The binder, a nanobody, covers a patch of the Serratia transcription factor YjjQ where the amino terminus lies beside a strand, a short helix and neighbouring loops. The patch mixes aromatic side chains with acidic and basic ones.

Target: MLGIMIKDNNAAYALGLRLGLEQAFSSCAQTVKYFDFADDAWCCDIIFQQIDPGTDCLLATPYIQQGFKGIFFPIVERDTNEKGKNEVCECLRHFPIIFRDEPLGTVVDRVVRQLECRDRVKHVEHDSIMTKSCCVCGRLRLSTNEMKVIKLLSKEYSLTRISYVLKKSVKTVFTQKKSAMKKLNLKSNQELYSFIINNKEMIGLF

Starting nanobody: DVQLQESGGGLVQAGGSLRLSCAASGSVSSFFLMGWWRQAPGKEREFVARISSDGRTVLADSVKGRFTISIDSAENTLALQMNRLKPEDTAVYYCFAVDDKKYWGQGTQVTVSS

A model of the two together, with the target as the first chain:
């Protein structure tokens, strides 16, 4: 039995993928169990995650910290505006990418084939994610402390309260907030809080 | 309704070994997966290892090559063999099992002295 999580805001796409996988695995005598909540990532063998602009540096990092060791399938929008390009962020090169405009049948067949060839499946090692340059030419991933600051901001803690909880100065907390915003390409508090609202469940894992 | 009880914790010198066991009130082979989490003082819970009903195992990088997870069907227990223990392995170790619900044990203390 395989554990599967599908994190995609497009409910119709997520349902289609789920049903396609269930049908395909039924014909392989493979049973599946779905997990809906991000904090169940440690139960999963497969995670599908929609990648929003500006979040590609996060990828599987929160899930790996929760004990996920399975296959991560980023779901990305294909850039079709330019001829002779389809540049993929360097961070995404470590993962079997799904483009949203692919037919779901093609996606399902590829997932099933990768699982049938288990010795060919590439697992993302925690250290390889933490040591590799981020996409957009070497942007660093969030540090553990930066992730904790963002998590506490998502719970509506003030910088003063965060400094108390983390036993760090308010200046240090502010610097870590600004560093996290730079790494996430967020240029204002308004963008930061939009990011938090749109990613609240994932940020809860920080 | 499922109850999990850990045993085998204790104090051990660095480089030593311990074997943790987890007894379940239901059949250990019927769960989707079973495994171990740990929590050191002042730290968040950390995944250690899991084993699926089909025998596939996953171990955290920090314990890979030192820890082995297994199911003893005859004793109806989950086991964690911990070798070459380090002081940083000091934690409360929690057994878990997953089927329709998630079940947690009460925890067993492992202390590794320098």
């Amino acid at each position: 039995m395989l554990g599967i999580m599908i994190k995609d805001n497009n409910a119709a796409y997520a349902l289609g993928l789920r049903l396609g996988l269930e049908q395909a695995f039924s014909s392989c005598a493979q049973t599946v169990k779905y997990f809906d909540f991000a904090d169940d990532a440690w139960c999963c063998d497969i995670i599908f995650q929609q990648i929003d602009p500006g979040t590609d540096c996060l990828l599987a990092t929160p899930y790996i910290q929760q004990g996920f060791k399975g296959i991560f399938f980023p779901i990305v929008e294909r850039d079709t505006n330019e001829k002779g390009k389809n540049e993929v962020c360097e961070c995404l090169r470590h993962f079997p990418i799904i483009f949203r405009d692919e037919p779901l049948g093609t996606v399902v067949d590829r997932v099933v084939r990768q699982l049938e060839c288990r010795d060919r499946v590439k697992h993302v090692e925690h250290d390889s994610i933490m040591t590799k340059s981020c996409c957009v030419c070497g942007r660093l991933r969030l540090s553990t402390n930066e992730m904790k600051v963002i998590k506490l901001l998502s719970k509506e803690y003030s910088l003063t309260r965060i400094s108390y909880v983390l036993k760090k100065s308010v200046k240090t907390v502010f610097t870590q907030k600004k560093s996290a915003m730079k790494k996430l390409n967020l240029k204002s508090n308004q963008e930061l809080y939009s990011f938090i609202i749109n990613n609240k469940e994932m940020i809860g894992l920080f | 309704d499922v109850q999990l009880q850990e045993s085998g914790g204790g104090l051990v010198q660095a480089g030593g070994s311990l074997r943790l066991s987890c007894a379940a009130s239901g059949s250990v082979s019927s769960f989707f997966l079973m495994g171990w989490w740990r929590q050191a003082p002042g730290k968040e819970r950390e995944f250690v290892a899991r084993i699926s009903s089909d025998g596939r195992t996953v171990l955290a990088d920090s314990v890979k090559g030192r820890f082995t997870i297994s199911i003893d069907s005859a004793e109806n227990t989950l086991a964690l063999q911990m070798n070459r223990l380090k002081p940083e392995d000091t934690a409360v170790y929690y057994c878990f099992a997953v089927d329709d619900k998630k079940y947690w044990g009460q925890g067993t203390q492992v202390t590794v002295s320098s």

Every structure and binding outcome here is computed, and none is measured. Numbering runs sequentially along each chain, without an antibody scheme. Each variant is made from, and compared with, the parent sequence, meaning the best design so far.

## Variant 1: Arg50 and Leu59

Q: In CDR2, binder Arg50 forms a salt bridge with target Asp45 and hydrogen-bonds to the backbone of Trp42 and Cys44, while binder Leu59 grazes target Lys69. Does Arg50→Leu with Leu59→Lys damage binding?

A: It does; predicted binding suffers greatly. No reliable pose emerges. Leucine cannot make arginine's polar contacts, a likely cause, although the substitutions are not tested separately.

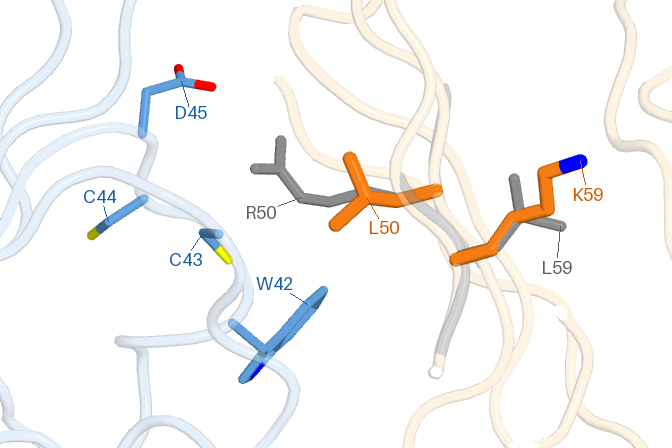
Arg50→Leu and Leu59→Lys are laid onto the parent's pose near target Trp42, Cys43, Cys44 and Asp45, with old side chains gray, new ones orange and target residues blue. Throughout, dashed lines are the polar contacts of just the one model drawn; the text goes by what most predictions agree on, which may be fewer bonds.

## Variant 2: Phe32 and Leu59

Q: In CDR1, binder Phe32 lies against target Met1, Leu2, Gly3, Lys33 and Phe35; binder Leu59 brushes target Lys69. Consider Phe32→Asp with Leu59→Met. Does the pair raise, lower or preserve predicted binding?

A: Raises it, and both substitutions enter the parent sequence. Asp32 touches target Met1 and forms a salt bridge with Lys33, while Met59 stays peripheral. Binder Leu33 and Asp54 also gain contact with target Met1. Pairing an acid with the lysine plausibly helps, but this variant alone cannot assign credit.

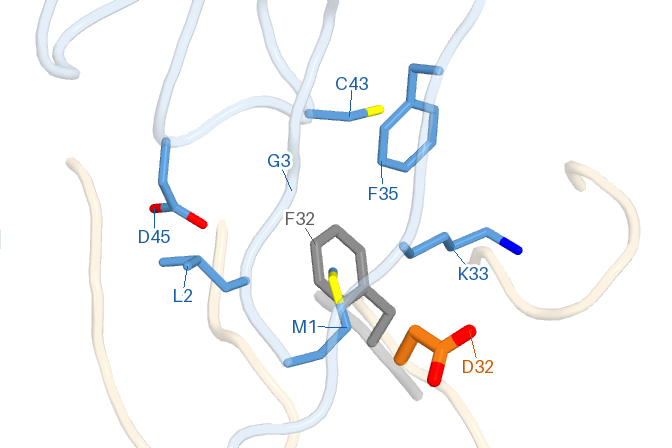
Phe32→Asp is shown with target residues including Met1, Lys33 and Phe35.

## Variant 3: Phe96

Q: Binder Phe96, in CDR3, rests against target Trp42. What is the predicted binding consequence of Phe96→Ala?

A: Improvement. Ala96 joins the parent sequence and still touches target Trp42. Binder Leu33 and Arg50 now reach that ring as binder Trp104 leaves it, and Arg50 trades a hydrogen bond to the backbone of target Cys44 for one to Cys43. The smaller side chain may let the tryptophan settle more comfortably.

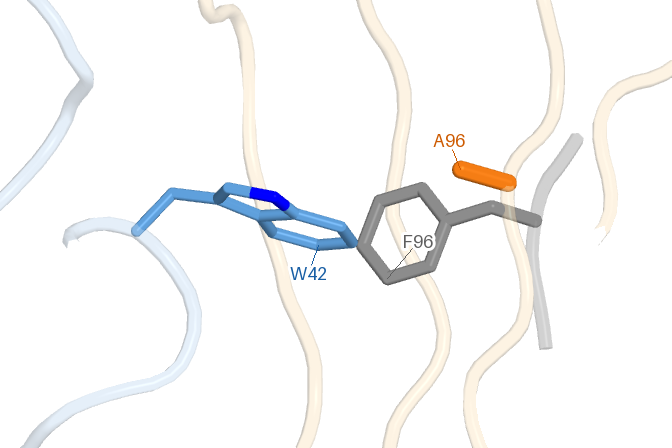
Phe96→Ala is shown beside target Trp42.

## Variant 4: Gly35 and Ser53

Q: Binder Gly35 lies just within reach of target Trp42, and binder Ser53 skims target Met1. Briefly, what is the expected effect of Gly35→Trp with Ser53→Met?

A: They are expected to diminish binding sharply. The nanobody can no longer be placed with confidence. A bulky ring replacing glycine may crowd target Trp42, though the methionine could also contribute.

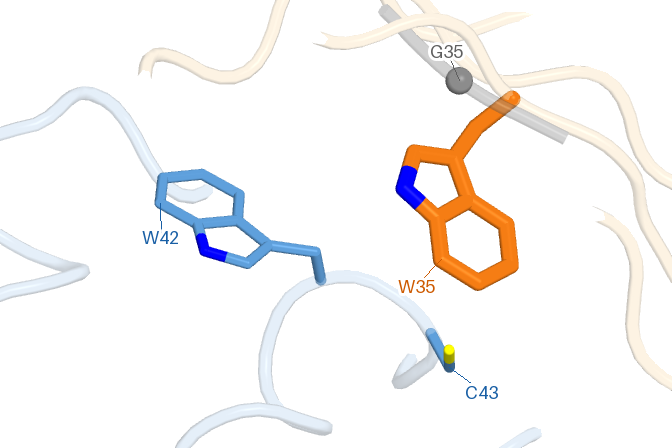
Gly35→Trp is shown with target Trp42 and Cys43.

## Variant 5: Leu33

Q: Binder Leu33, in CDR1, nestles against target Met1, Trp42 and Cys43. Does Leu33→Gln render the binder less effective?

A: Yes, it is predicted to be less effective. Gln33 keeps those neighbours and hydrogen-bonds to the backbone of target Cys43, but binder Arg50 loses its own bond there. Binder Val98 shifts from target Phe35 to Cys43. This largely nonpolar spot probably suits a hydrocarbon better than an amide.

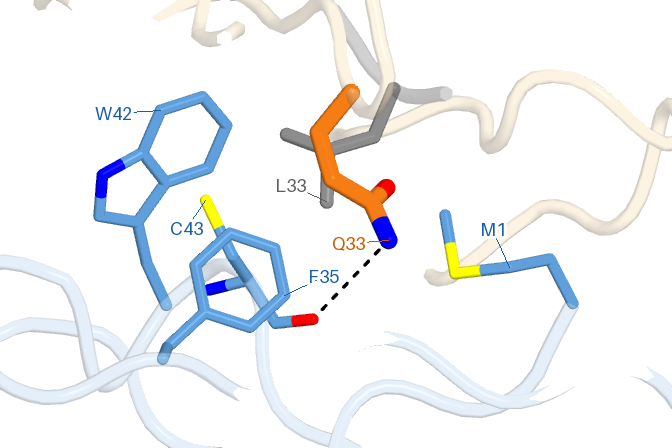
Leu33→Gln is shown among target Met1, Phe35, Trp42 and Cys43.

## Variant 6: Lys102

Q: Binder Lys102, in CDR3, forms salt bridges with target Asp39 and Asp40. What would you expect Lys102→Tyr to do to binding, if anything?

A: Probably weaken it, and by a wide computed margin. Tyr102 contacts target Phe35 and hydrogen-bonds to Asp40, but the lysine's salt bridges vanish, as does the one between binder Asp100 and target Lys33. A neutral ring seems a poor exchange for positive charge beside these acids.

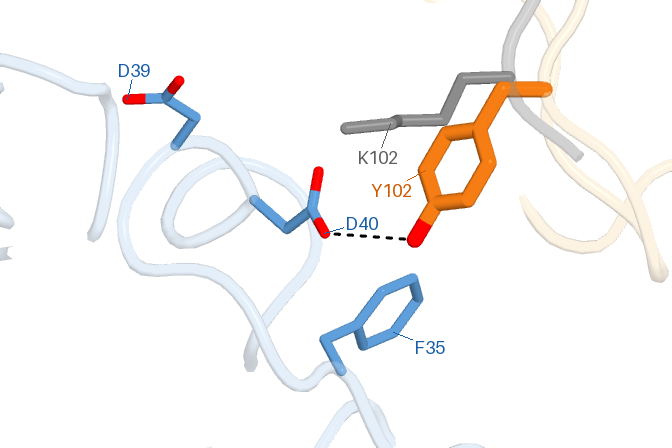
Lys102→Tyr is shown with target Phe35, Asp39 and Asp40.

## Variant 7: Asp32

Q: Binder Asp32 touches target Met1 and pairs with Lys33. Does Asp32→Phe, which restores the starting residue, damage binding?

A: It does; modelled binding suffers. The ring again spreads over target Met1, Leu2, Gly3, Lys33 and Phe35, yet cannot form the salt bridge. Because position 32 changes alone, this supports crediting aspartate in variant 2. Matching the charge apparently matters more here than covering a wider area.

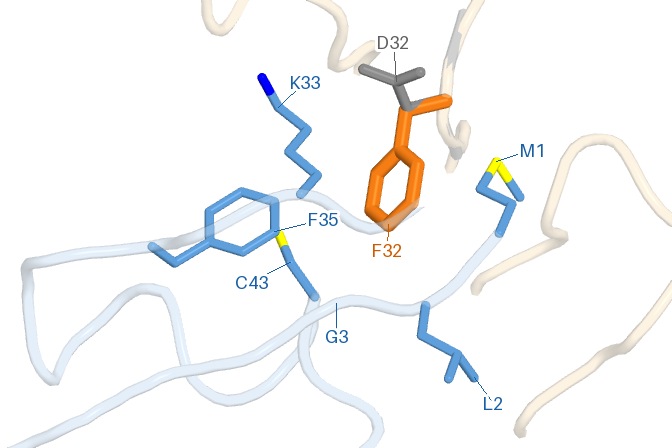
Asp32→Phe is shown with target residues including Met1, Leu2, Gly3, Lys33 and Phe35.

## Variant 8: Asp32

Q: Consider Asp32→Glu, which lengthens the binder acid lying against target Met1 and Lys33. Does it raise, lower or preserve predicted binding?

A: Lowers it. Glu32 keeps the salt bridge to target Lys33 but leaves Met1, and binder Asp100 loses its pairing with that lysine. Charge alone seems insufficient; the shorter, less flexible aspartate probably fits the spacing better.

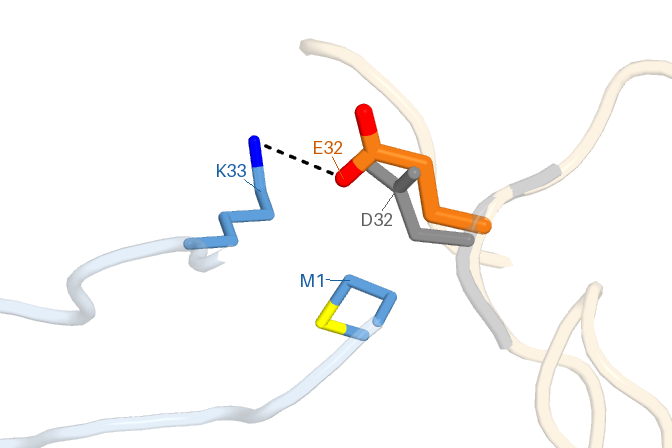
Asp32→Glu is shown beside target Met1 and Lys33.

## Variant 9: Asp32 and Arg56

Q: Binder Arg56, in CDR2, hydrogen-bonds to the backbone of target Met1, pairs with Asp45 and lies against the like-charged Arg118. Binder Asp32 pairs with target Lys33. Which word describes the predicted binding consequence of Asp32→Leu with Arg56→Lys?

A: Decline, and a steep one. Leu32 touches only target Met1, and Lys56 finds no lasting partner despite keeping the charge. Losing salt bridges at both positions probably hurts, in unknown proportions.

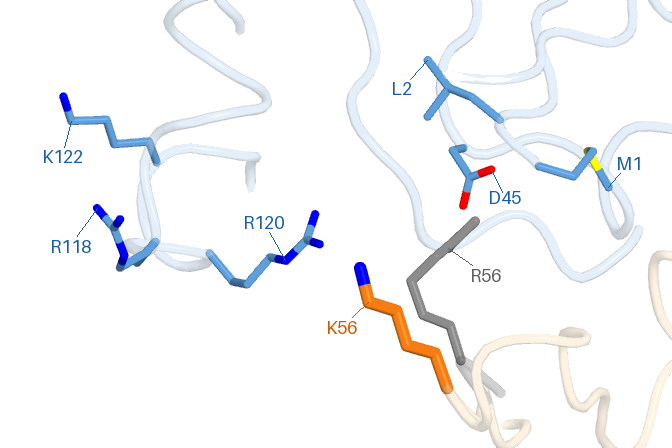
Arg56→Lys is shown with target residues including Met1, Asp45 and Arg118.

## Variant 10: Arg56

Q: Binder Arg56 meets target Met1, the acidic Asp45 and the basic Arg118. In short, what is the expected effect of reversing its charge with Arg56→Asp?

A: It is expected to diminish binding greatly. Asp56 holds no stable contact, and a new salt bridge from binder Glu44 to target Lys151 does not compensate. Since lysine also loses contact here, the site probably favors arginine's reach and broad hydrogen-bonding tip.

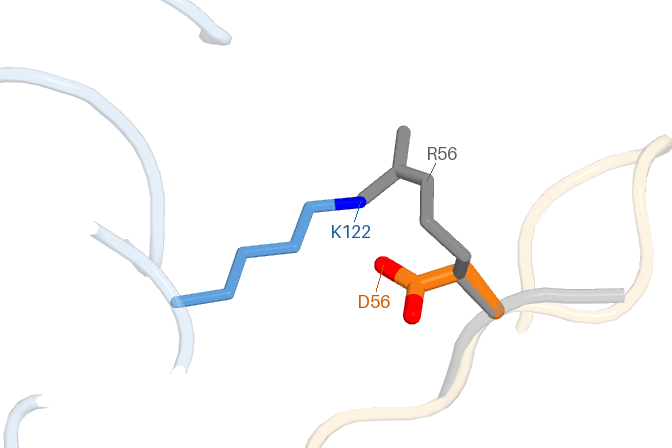
Arg56→Asp is shown near target Lys122, with the parent binder laid onto the new pose.

## Variant 11: Asp32 and Arg50

Q: Binder Asp32 pairs with target Lys33, while binder Arg50 bonds to the backbone of target Trp42 and Cys43 and pairs with Asp45. Does Asp32→Leu with Arg50→Phe render the binder less effective?

A: Yes, far less effective in the prediction, which yields no trustworthy pose. Nonpolar side chains can supply neither salt bridge, a likely explanation that does not single out either substitution.

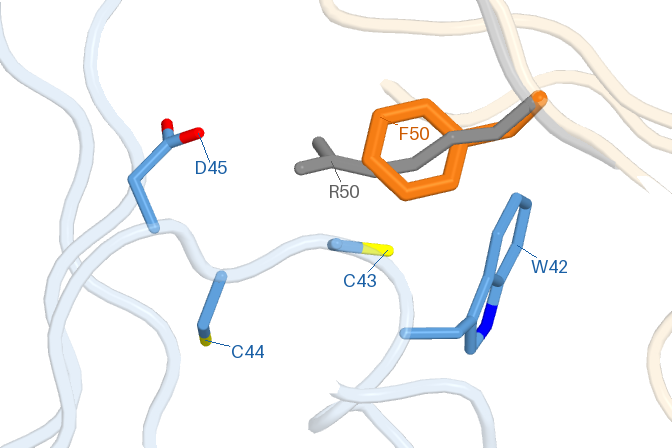
Arg50→Phe is laid onto the parent's pose beside target Trp42, Cys43, Cys44 and Asp45.

## Variant 12: Asp99

Q: Binder Asp99, in CDR3, hydrogen-bonds through its backbone to target Lys33. What might Asp99→Tyr do to binding strength?

A: Weaken it severely, according to the prediction. The backbone bond survives, but binder Asp32 and Asp100 lose contacts with target Lys33, and binder Leu33 leaves target Trp42. The large ring may disturb neighbouring loops, although the contacts do not fully explain so large a drop.

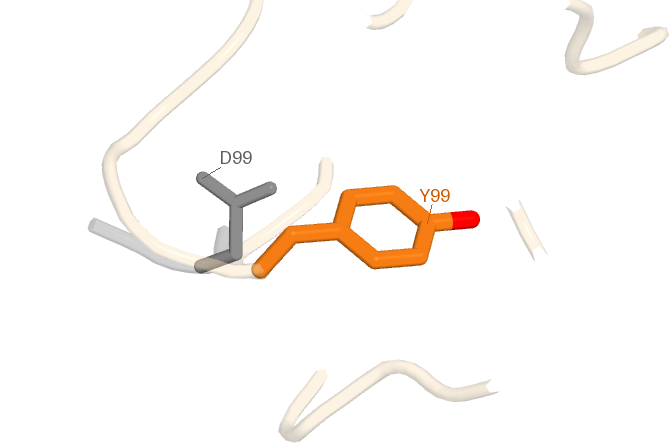
Asp99→Tyr is shown with no target residue close enough to draw.

## Variant 13: Asp99

Q: Take the same binder aspartate, with its backbone bond to target Lys33. Does Asp99→Asn damage binding?

A: It doesn't; predicted binding is about stable, and the parent sequence keeps Asp99. Asn99 only grazes target Lys33. The salt bridges from binder Asp100 to target Lys33 and from binder Lys102 to target Asp39 disappear, so they seem dispensable. Size may matter more than charge at position 99.

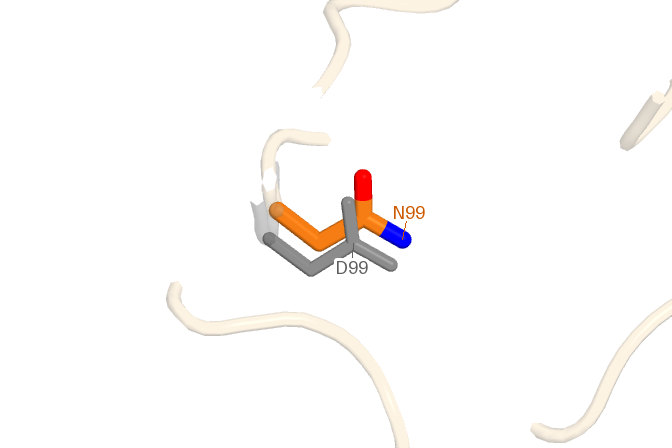
Asp99→Asn is shown without target residues, none being near enough.

## Variant 14: Asp32 and Gly35

Q: Binder Asp32 contacts target Met1 and Lys33, and binder Gly35 skirts target Trp42. Consider Asp32→Leu with Gly35→Ile. Is predicted binding raised, lowered or preserved?

A: Lowered greatly, with no dependable pose to inspect. The missing charge at position 32, crowding by a branched side chain at position 35, or both could be responsible.

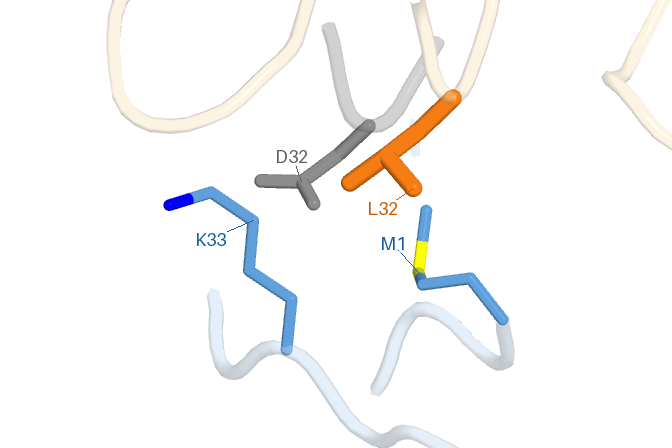
Asp32→Leu is shown with target Met1 and Lys33.

## Variant 15: Asp54

Q: In the parent sequence, binder Asp54 of CDR2 makes only glancing contact with target Met1. What verdict captures the predicted binding consequence of Asp54→Tyr?

A: Decline. The drop is large, and no convincing pose remains. So light a contact does not explain it; perhaps the aspartate helps shape the loop carrying binder Arg50 and Arg56, or tyrosine lacks room.

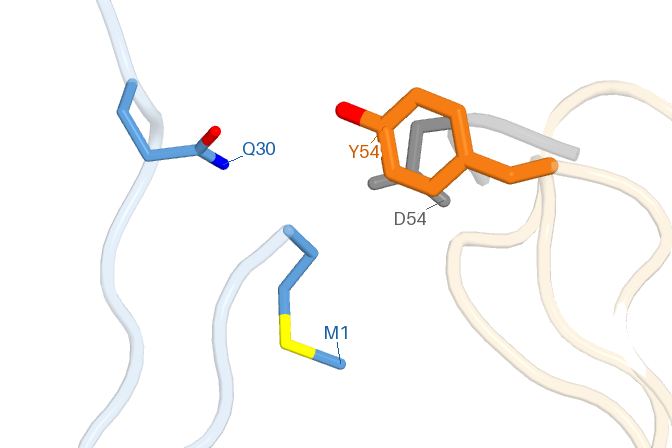
Asp54→Tyr is shown with target Met1 and Gln30.

## Variant 16: Leu33

Q: Binder Leu33 sits against target Met1, Trp42 and Cys43. A short answer, please: what is the expected effect of Leu33→Phe?

A: It is expected to enhance binding, and Phe33 enters the parent sequence. The ring keeps target Met1 and Cys43 and exchanges Trp42 for Phe35, while binder Val98 gains contact with target Cys43. Together with the glutamine result, this suggests a nonpolar site that an aromatic ring fills better.

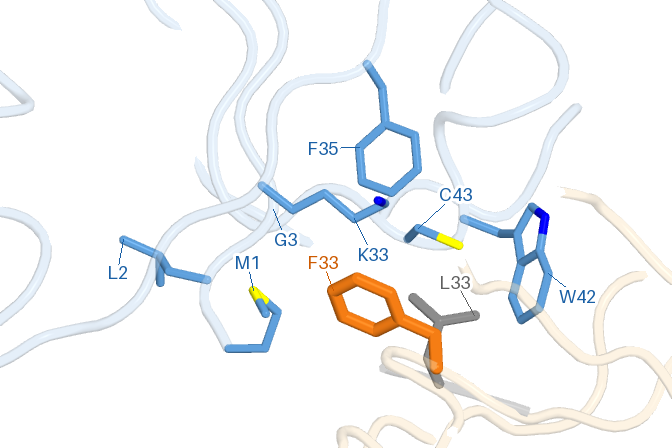
Leu33→Phe is shown among target residues including Met1, Phe35, Trp42 and Cys43.

## Variant 17: Arg50

Q: Binder Arg50 lies along target Trp42 and Cys43, bonds to their backbone and pairs with Asp45. Does Arg50→Lys render the binder less effective?

A: Yes, it is computed to be far less effective. Lys50 retains the interactions with target Trp42 and Asp45 but loses Cys43, as does binder Val98. Arginine's flat guanidinium group donates hydrogen bonds over a wider span than lysine's amine, which probably explains why charge is not enough.

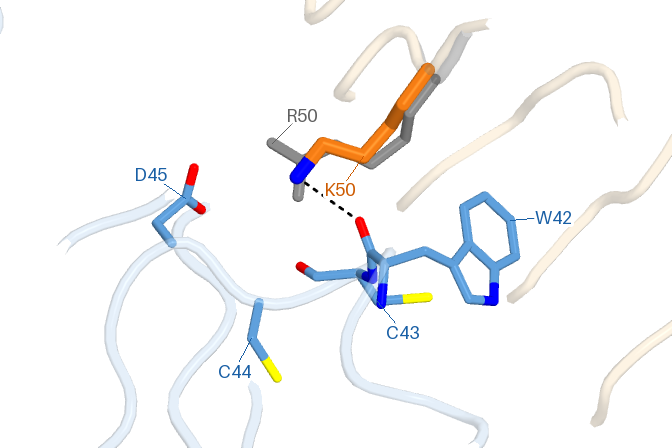
Arg50→Lys is shown beside target Trp42, Cys43, Cys44 and Asp45.

## Variant 18: Gly35 and Val98

Q: Binder Gly35 scarcely reaches target Trp42, while binder Val98 presses against target Phe35, Trp42 and Cys43. What would you expect Gly35→Phe with Val98→Ala to do to binding?

A: Probably weaken it; the modelled loss is large. The new phenylalanine touches target Cys43, but Ala98 has no persistent contact. Binder Trp37, Phe47 and Arg50 lose their packing against target Gln66, Gly67 and Trp42, respectively. Relocating bulk may unseat the nanobody, though neither substitution is isolated.

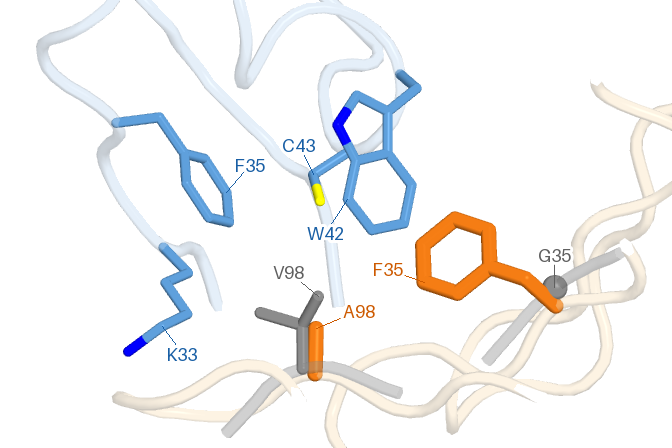
Val98→Ala and Gly35→Phe are shown with target Lys33, Phe35, Trp42 and Cys43.

## What this target wants

The best design is variant 16, carrying Phe32→Asp, Leu33→Phe, Leu59→Met and Phe96→Ala. It is predicted to bind far better than the starting nanobody, with a confidently modelled interface.

Final nanobody: DVQLQESGGGLVQAGGSLRLSCAASGSVSSFDFMGWWRQAPGKEREFVARISSDGRTVMADSVKGRFTISIDSAENTLALQMNRLKPEDTAVYYCAAVDDKKYWGQGTQVTVSS

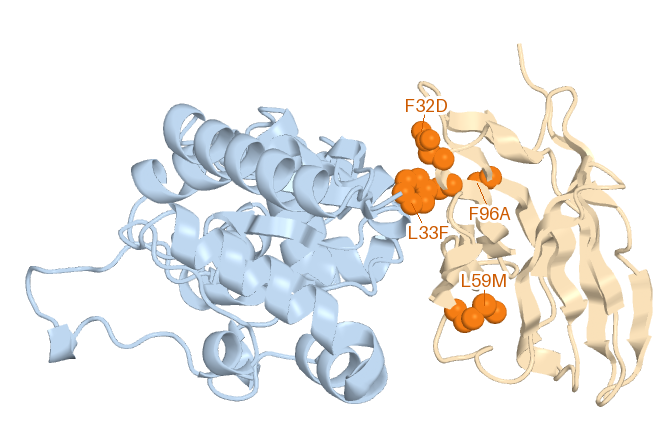
The final complex shows the target in pale blue and the binder in pale orange, with side chains that differ from the start as orange spheres.

The predictions favor a closely fitted nonpolar centre over target Phe35, Trp42 and Cys43. On the binder, that means an aromatic ring at 33 and a small side chain at 96, alongside Val98. Framework Trp37 and Phe47 also contact target Trp42, though they are never varied.

Around that centre, they favor charges of a particular shape: a short aspartate at binder position 32 for target Lys33, arginines at 50 and 56 for target Asp45 and nearby backbone, and lysine at 102 for target Asp40. Binder Met59 is carried along without evidence of its own benefit.

They disfavor a polar amide at binder position 33, tyrosine at 54, 99 or 102, and even charge-preserving swaps at 32 and 50. Bulk in place of binder Gly35 also looks best avoided, although it is only tried alongside other substitutions.